The binder covers the edge of a β-sheet on a Halolamina protein annotated as a Tat (twin-arginine translocation) pathway signal sequence. In the starting model, the strand of this 68-residue minibinder pairs with the target's edge strand, and its second helix lies across the neighbouring face of the sheet. All structures and binding outcomes here are computational estimates, and none has been measured.

Target: MALSRRSFLPLPVAVALAGCTSLTNDAVEMAIENRSGGARDVTATATPVAEYDADDPPDPDFEGTVPPGSRQLVPDVAPSPEEGAEPIPTRVHVVTGPYEAIETLDVTGTGTIDVRITRNGLEMFFAGQD

Starting binder: QRRRKFNLSIGFVLRNKNGEPLTPEQRERLQRRVLAAVPGATVEEAREIVLRVFDEIEAELDAEEAAQ

Predicted complex (target, then binder):
Amino acid sequence: MALSRRSFLPLPVAVALAGCTSLTNDAVEMAIENRSGGARDVTATATPVAEYDADDPPDPDFEGTVPPGSRQLVPDVAPSPEEGAEPIPTRVHVVTGPYEAIETLDVTGTGTIDVRITRNGLEMFFAGQD
Amino acid sequence: QRRRKFNLSIGFVLRNKNGEPLTPEQRERLQRRVLAAVPGATVEEAREIVLRVFDEIEAELDAEEAAQ
Repeated sequence: MALSRRSFLPLPVAVALAGCTSLTNDAVEMAIENRSGGARDVTATATPVAEYDADDPPDPDFEGTVPPGSRQLVPDVAPSPEEGAEPIPTRVHVVTGPYEAIETLDVTGTGTIDVRITRNGLEMFFAGQD
Repeated sequence: QRRRKFNLSIGFVLRNKNGEPLTPEQRERLQRRVLAAVPGATVEEAREIVLRVFDEIEAELDAEEAAQ
């Protein structure tokens, strides 16, 4: 019965501290805001145009229900270019109920792809800062 | 330090009350209004401006439809 005491956790279990590097990614986030007045099932992707293949479309970055009045954050959906590099044209595809939007947004800097669901449709844009 | 800059790229599918996408003229109206309002804004202010312009354009389209 003394075996369990020999398995005492070592202090380097703080390895979890080193694992936090993924939180410092330069990837762009997507925010999905539901202003339509009802819950919406949403499918969303963001894919650099250069990487998009219509014959092998990407898996969704988000697929789920967004409650009314809420804002769903989807981390790490698309890369941002290095400082000083050209913007990355990014294909954003969102489907929710009767609405479907496919738009190319020029991604650069630190920022968010904003998607807003309204009673009349979908709104999306990217705003970023170098 | 570098001069602060932001980048704004607008894509959208707004529909009128009949479920039709915005015309090119309506999209241009929205873009012009955003571009007129963002000079001097931080990126956070620009986001708010874009969202406000979206709300204004939707309300104007609804009013124009009702006046037919």

Each step tests one or two swaps in the binder against the template, meaning the best design so far.

The first step is K5→P/F6→I, where the binder's leading loop enters its strand. Both old residues only graze target G128 and Q129, and K5 also brushes D130. The variant is classed as neutral for predicted affinity, so the template stands. P5 and I6 remain just as peripheral, while binder R4 gains a backbone hydrogen bond to target Q129. These side chains probably contribute little.

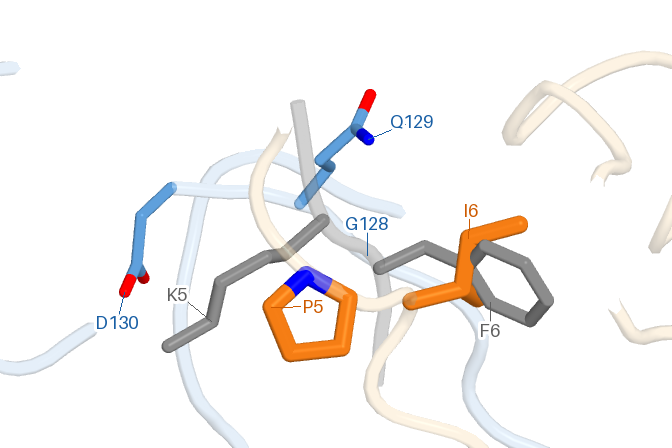
K5→P/F6→I beside target G128, Q129 and D130, with old side chains in gray, new ones in orange and target residues in blue. Throughout, dashed lines are the polar contacts of just the one model drawn; the discussion ignores those that don't recur across predictions.

In L8→V/R15→L, strand residue L8 starts out against target A127, while loop residue R15 rests on target Y99 and pairs its backbone with N120. The computed verdict is inconsequential, and neither swap is kept. Both new residues make only glancing contact, and the binder shifts so that its L14 takes over from V13 in pairing with target L122. The rearrangement may offset the losses.

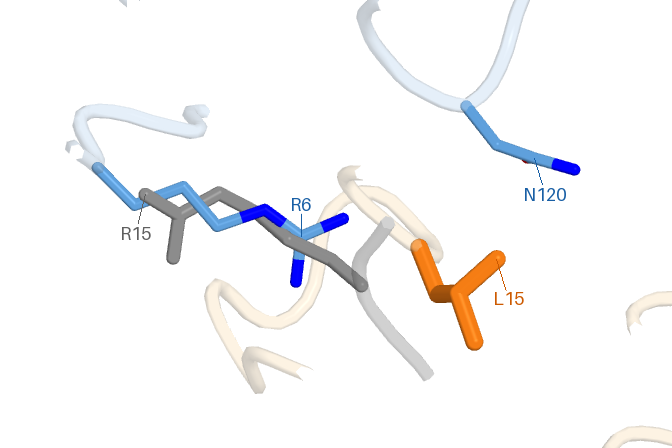
R15→L near target R6 and N120, with the old binder laid onto the new pose.

N7→T/F54→I alters both strand and helix. N7 lies against target T108 and pairs with the backbone of G128, and F54 covers target E123 and F125. The variant is predicted to bind less tightly than the template and is dropped. T7 preserves both contacts, but I54 no longer reaches target F125, and binder E58 loses target T118. The smaller helix residue is the likelier cause, though it is not tested alone.

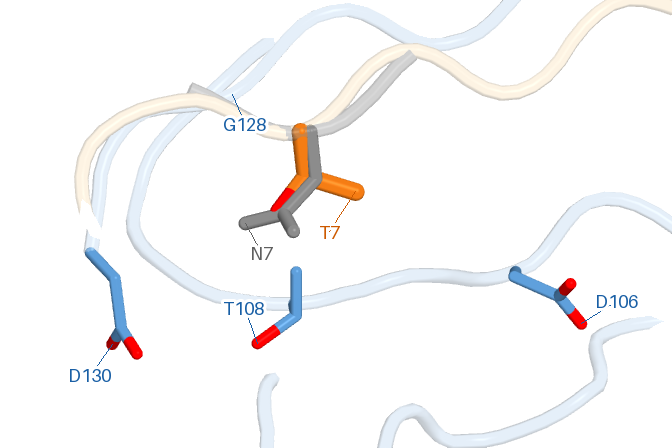
N7→T among target D106, T108, G128 and D130.

V13→S/L35→F comes next. On the strand, V13 touches target A101 and pairs with the backbone of L122, whereas L35, in the first helix, has no steady target contact. Think of this pair as a predicted upgrade, and both swaps enter the template. S13 keeps the valine's contacts and adds a hydrogen bond to the backbone of target E100, while binder E58 and L61 engage target N120. A polar residue may suit this acidic neighbourhood better than valine. F35 stays off the interface, but could be acting through the binder's fold.

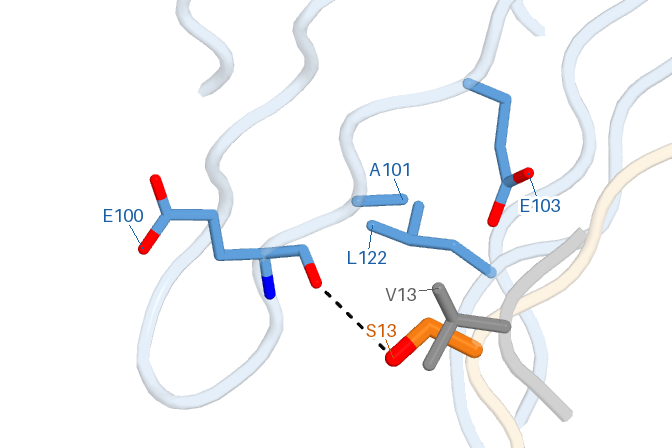
V13→S with target E100, A101, E103 and L122.

L14→M replaces a leucine at the end of the strand that sits against target N120 and G121. The models suggest a neutral change, and leucine stays. M14 leans on target E123 instead, and binder R2 loses its salt bridge to target E83. One flexible hydrophobic contact seems to stand in for another.

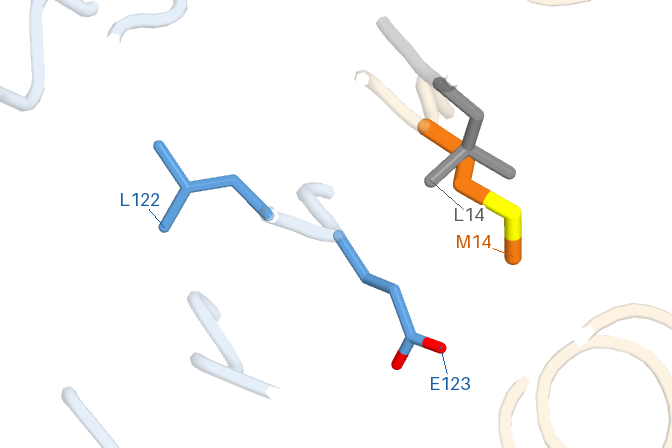
L14→M near target L122 and E123, with the old binder laid onto the new pose.

In S9→P/V50→M, S9 is a mid-strand residue that touches target L105 and hydrogen-bonds to the backbones of D106 and F126. V50 rests on target F125 from the helix. The prediction is strongly affinity-reducing, and the pair is discarded. M50 still meets F125, but P9 loses both hydrogen bonds, and binder K5 and N7 also come unpaired. Proline has no amide hydrogen to donate, so it probably unzips this end of the shared sheet.

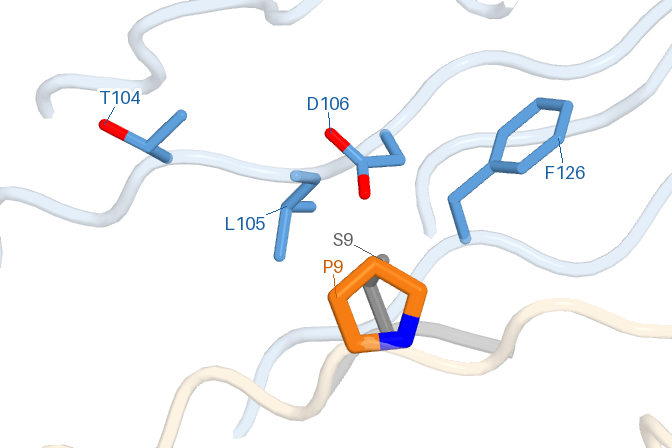
S9→P beside target T104, L105, D106 and F126.

R4→Y/E58→K changes two charged residues. Loop residue R4 lies on target Q129, and helix residue E58 hydrogen-bonds to target T118 and N120, close to the like-charged E123. The computed verdict is heavily detrimental, so the template is unchanged. Y4 has no steady contact, and the binder shifts. K58 forms a salt bridge with target E123, but gives up both hydrogen bonds and approaches the positive R116. The new bridge apparently cannot make up for what the two swaps remove.

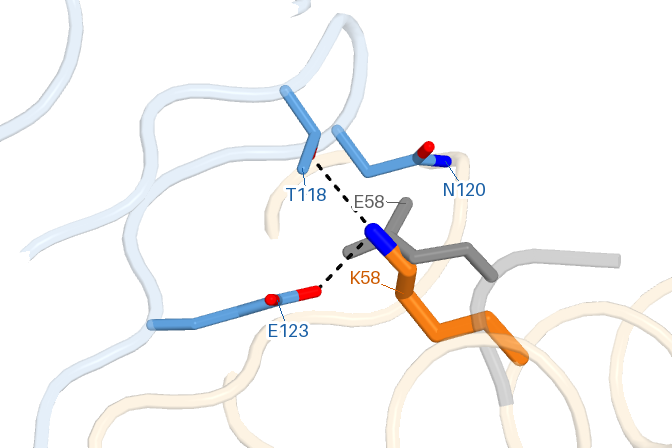
E58→K with target T118, N120 and E123.

G11→L/R47→N involves a strand glycine that pairs with the backbone of target M124, and a helix arginine that bridges to target D114 and lies on F125, near R71. This complex is expected to be far weaker than the template's and is set aside. The variant has no reliable placement on the target, so its contacts cannot be read. Crowding at position 11 and loss of the salt bridge are both plausible causes.

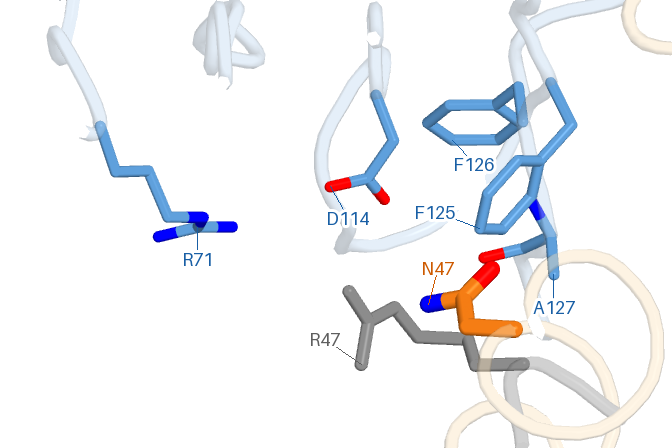
R47→N near target R71, D114 and F125, with the variant laid onto the earlier design's pose.

I10→L/S13→E changes two strand residues. I10 touches target F125, and S13 contacts target A101 and bonds to the backbones of E100 and L122. Count this as an upgrade to predicted binding, with both swaps carried forward. L10 still touches F125, and E13 keeps A101 and L122 but loses the bond to E100. That bond is evidently dispensable, and the contacts do not explain the gain.

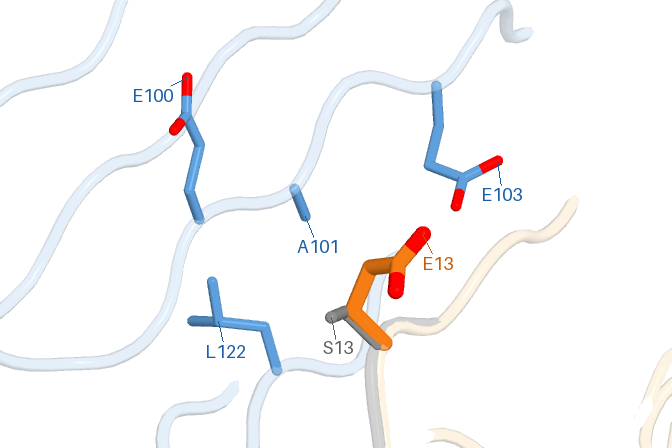
S13→E with target E100, A101, E103 and L122.

G11→L/R47→L returns to the glycine paired with target M124 and the arginine that holds target D114 and F125. The models point to a much worse binder, which is not kept. Again no dependable pose emerges. Both such variants carry L11 and lack R47, so they cannot tell a steric clash from a missing charge.

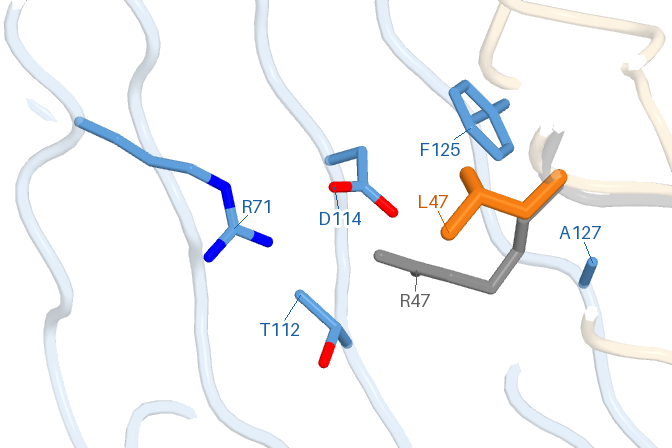
R47→L near target R71, D114 and F125, with the variant laid onto the earlier design's pose.

L10→Q/F12→I replaces two hydrophobic strand residues, which lie against target F125 and E123 respectively. The variant is classed as sharply reducing predicted affinity, and the template holds. Q10 still reaches F125, I12 only skims target E103 and L122, and binder L8 and V43 both leave target A127. A polar amide may sit poorly against the F125 ring, although the two swaps cannot be separated.

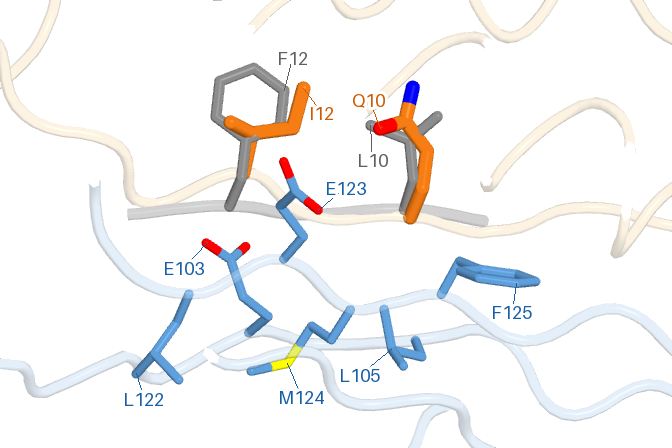
L10→Q/F12→I among target E103, L122, E123 and F125.

S9→P/L51→Y combines the serine bonded to the backbones of target D106 and F126 with a helix leucine that covers target R116 and F125. The computed effect is severely detrimental, and both swaps are dropped. Y51 retains its neighbours and adds a hydrogen bond to target D114. P9, however, again loses both hydrogen bonds, and binder N7 again parts from target G128. The repeated damage points to proline.

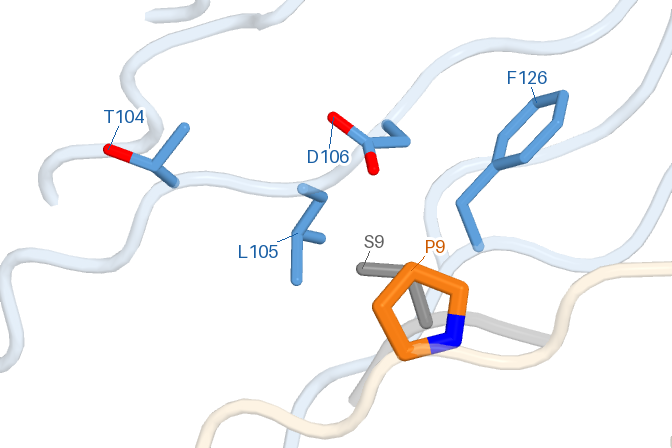
S9→P beside target T104, L105, D106 and F126.

S9→Y/G11→V enlarges two small strand residues. S9 touches target L105 and D106 and pairs with F126, while G11 pairs with target M124. The complex is predicted to bind far less tightly, so the template remains. The backbone bonds at both positions survive, and V11 now presses on target E103 and M124, but binder E13, V43 and L61 each lose a contact. Extra bulk on this face of the strand may prevent the binder from seating fully.

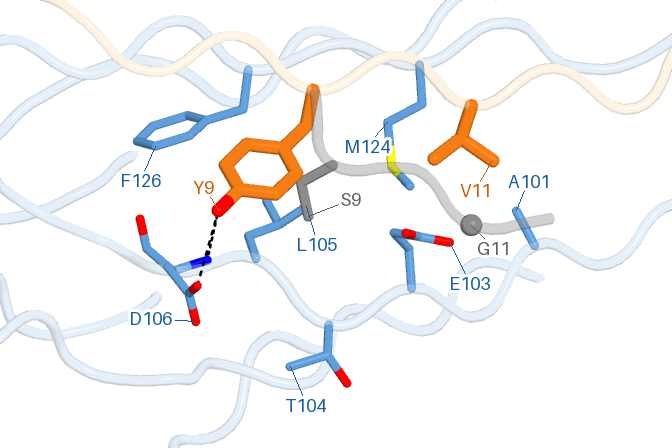
S9→Y/G11→V with target E103, L105, D106, M124 and F126.

F12→N acts alone on the strand phenylalanine that lies against target E123. Think of it as a large downgrade in modelled binding, and F12 stays. N12 makes a backbone hydrogen bond to target E103, but binder E13 unpairs from target L122, L14 leaves G121, and E58 loses its bond to N120. Asparagine seems to disturb this end of the interface.

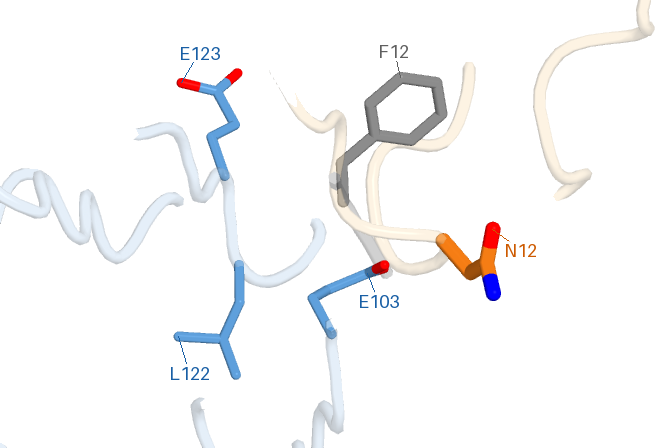
F12→N near target E103, L122 and E123.

L51→E puts a charge in place of the helix leucine over target R116 and F125. The prediction is a better binder, and E51 joins the template. It still lies on both residues, despite the nearby target E33. Binder R4 gains a salt bridge to target E83, and binder E58 settles against target N120, while binder L10 slips off F125. Attraction to the positive R116 is a reasonable explanation, though this model shows no direct salt bridge to it.

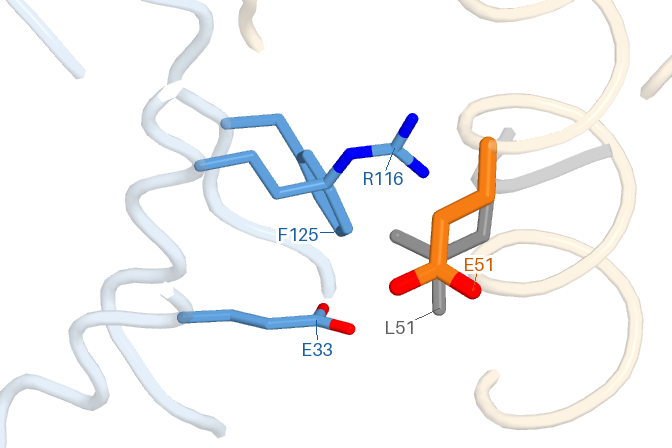
L51→E with target E33, R116 and F125.

F12→G removes a side chain that, in this template, only brushes target E103, L122 and E123. It is classed as neutral for predicted affinity and is not adopted. G12 makes a backbone hydrogen bond to target E103, binder L10 and F54 regain target F125, and binder E51 bridges to target R116. The ring thus appears dispensable here. The contacts do not fully explain why glycine is tolerated when asparagine, in the preceding template, is not.

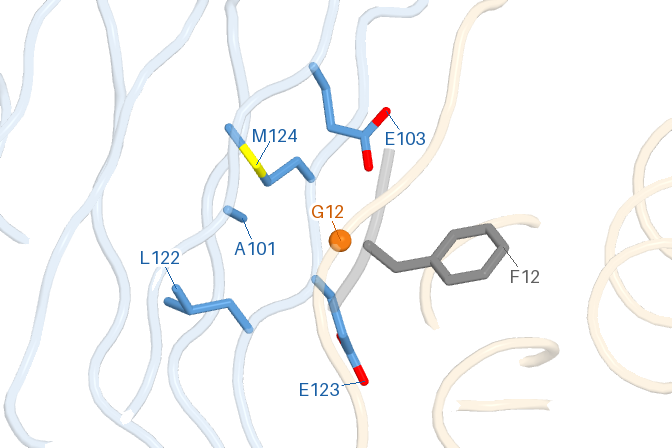
F12→G among target A101, E103, L122, E123 and M124.

E13→S restores serine where the glutamate's only steady contact is backbone pairing with target L122. The computed verdict is detrimental, so E13 remains. S13 recovers target A101 and the bond to E100, while binder E51 leaves target R116 and binder E58 packs less closely on target N120. This single swap shows a preference for glutamate over serine, and suggests that it contributes to the earlier paired gain. Local contacts do not reveal why.

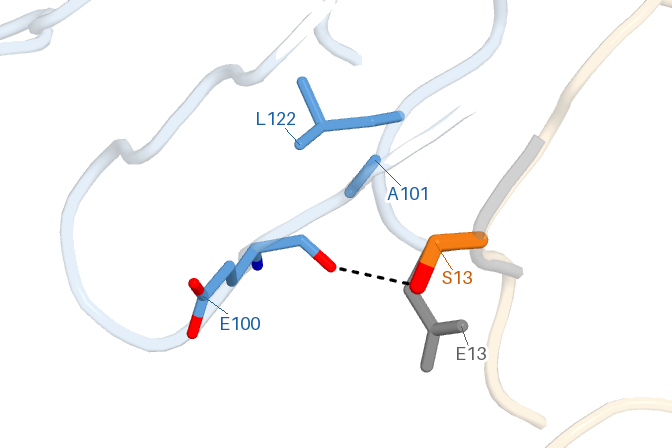
E13→S with target E100, A101 and L122.

F54→W enlarges the helix aromatic that rests on target E123. The variant is expected to bind much less tightly than the template and is dropped. W54 spreads across target R116, E123, M124 and F125, but binder E51 loses R116 and binder R4 loses its bridge to target E83. The larger ring probably displaces its neighbours, despite touching more of the target itself.

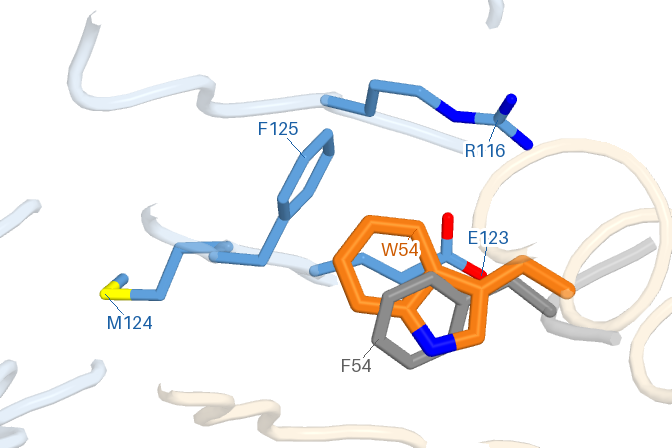
F54→W against target R116, E123, M124 and F125.

The best design overall carries I10→L/V13→E/L35→F/L51→E. It has a confidently modelled interface and is predicted to bind far better than the starting binder.

Final binder: QRRRKFNLSLGFELRNKNGEPLTPEQRERLQRRVFAAVPGATVEEAREIVERVFDEIEAELDAEEAAQ

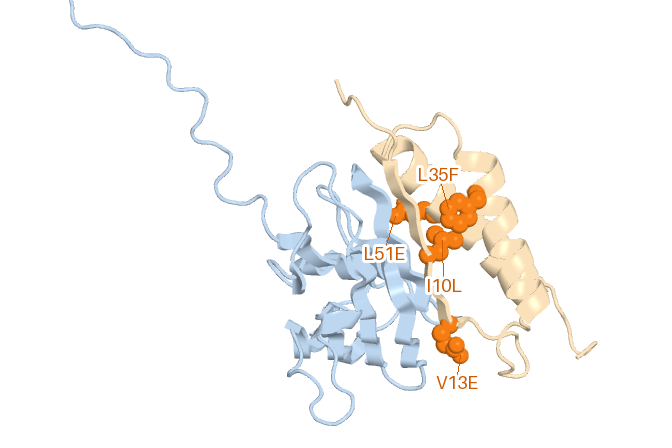
The final complex, with the target in pale blue, the binder in pale orange and the side chains that differ from the start as orange spheres.

The predictions favor, above all, an unbroken strand along the target's edge. Binder N7, S9, G11, E13 and R15 pair with the backbones of target G128, F126, M124, L122 and N120, respectively. The models prefer small residues at 9 and 11, glutamate at 13 and probably a hydrophobic residue at 10. Binder positions 5, 6, 8, 14 and 15 tolerate the swaps tried, and position 12 accepts phenylalanine or glycine.

On the helix, the favored arrangement places binder V43 on target A127 to Q129, and gathers binder R47, V50 and E51 over target F125, with phenylalanine at 54 against target E123. Polar partners surround this patch: binder R47 meets target D114, binder E51 and D55 lie by target R116, and binder E58 bonds to target T118 and N120. In the leading loop, binder R4 reaches target E83.

The predictions argue against proline at 9, asparagine at 12 and tryptophan at 54. On the evidence of paired swaps only, they also discourage bulk at 11, isoleucine at 54, and giving up R47 or E58. An added contact is a poor guide on its own here, and the models tend to favor side chains that leave the strand pairing and the helix's polar contacts in place.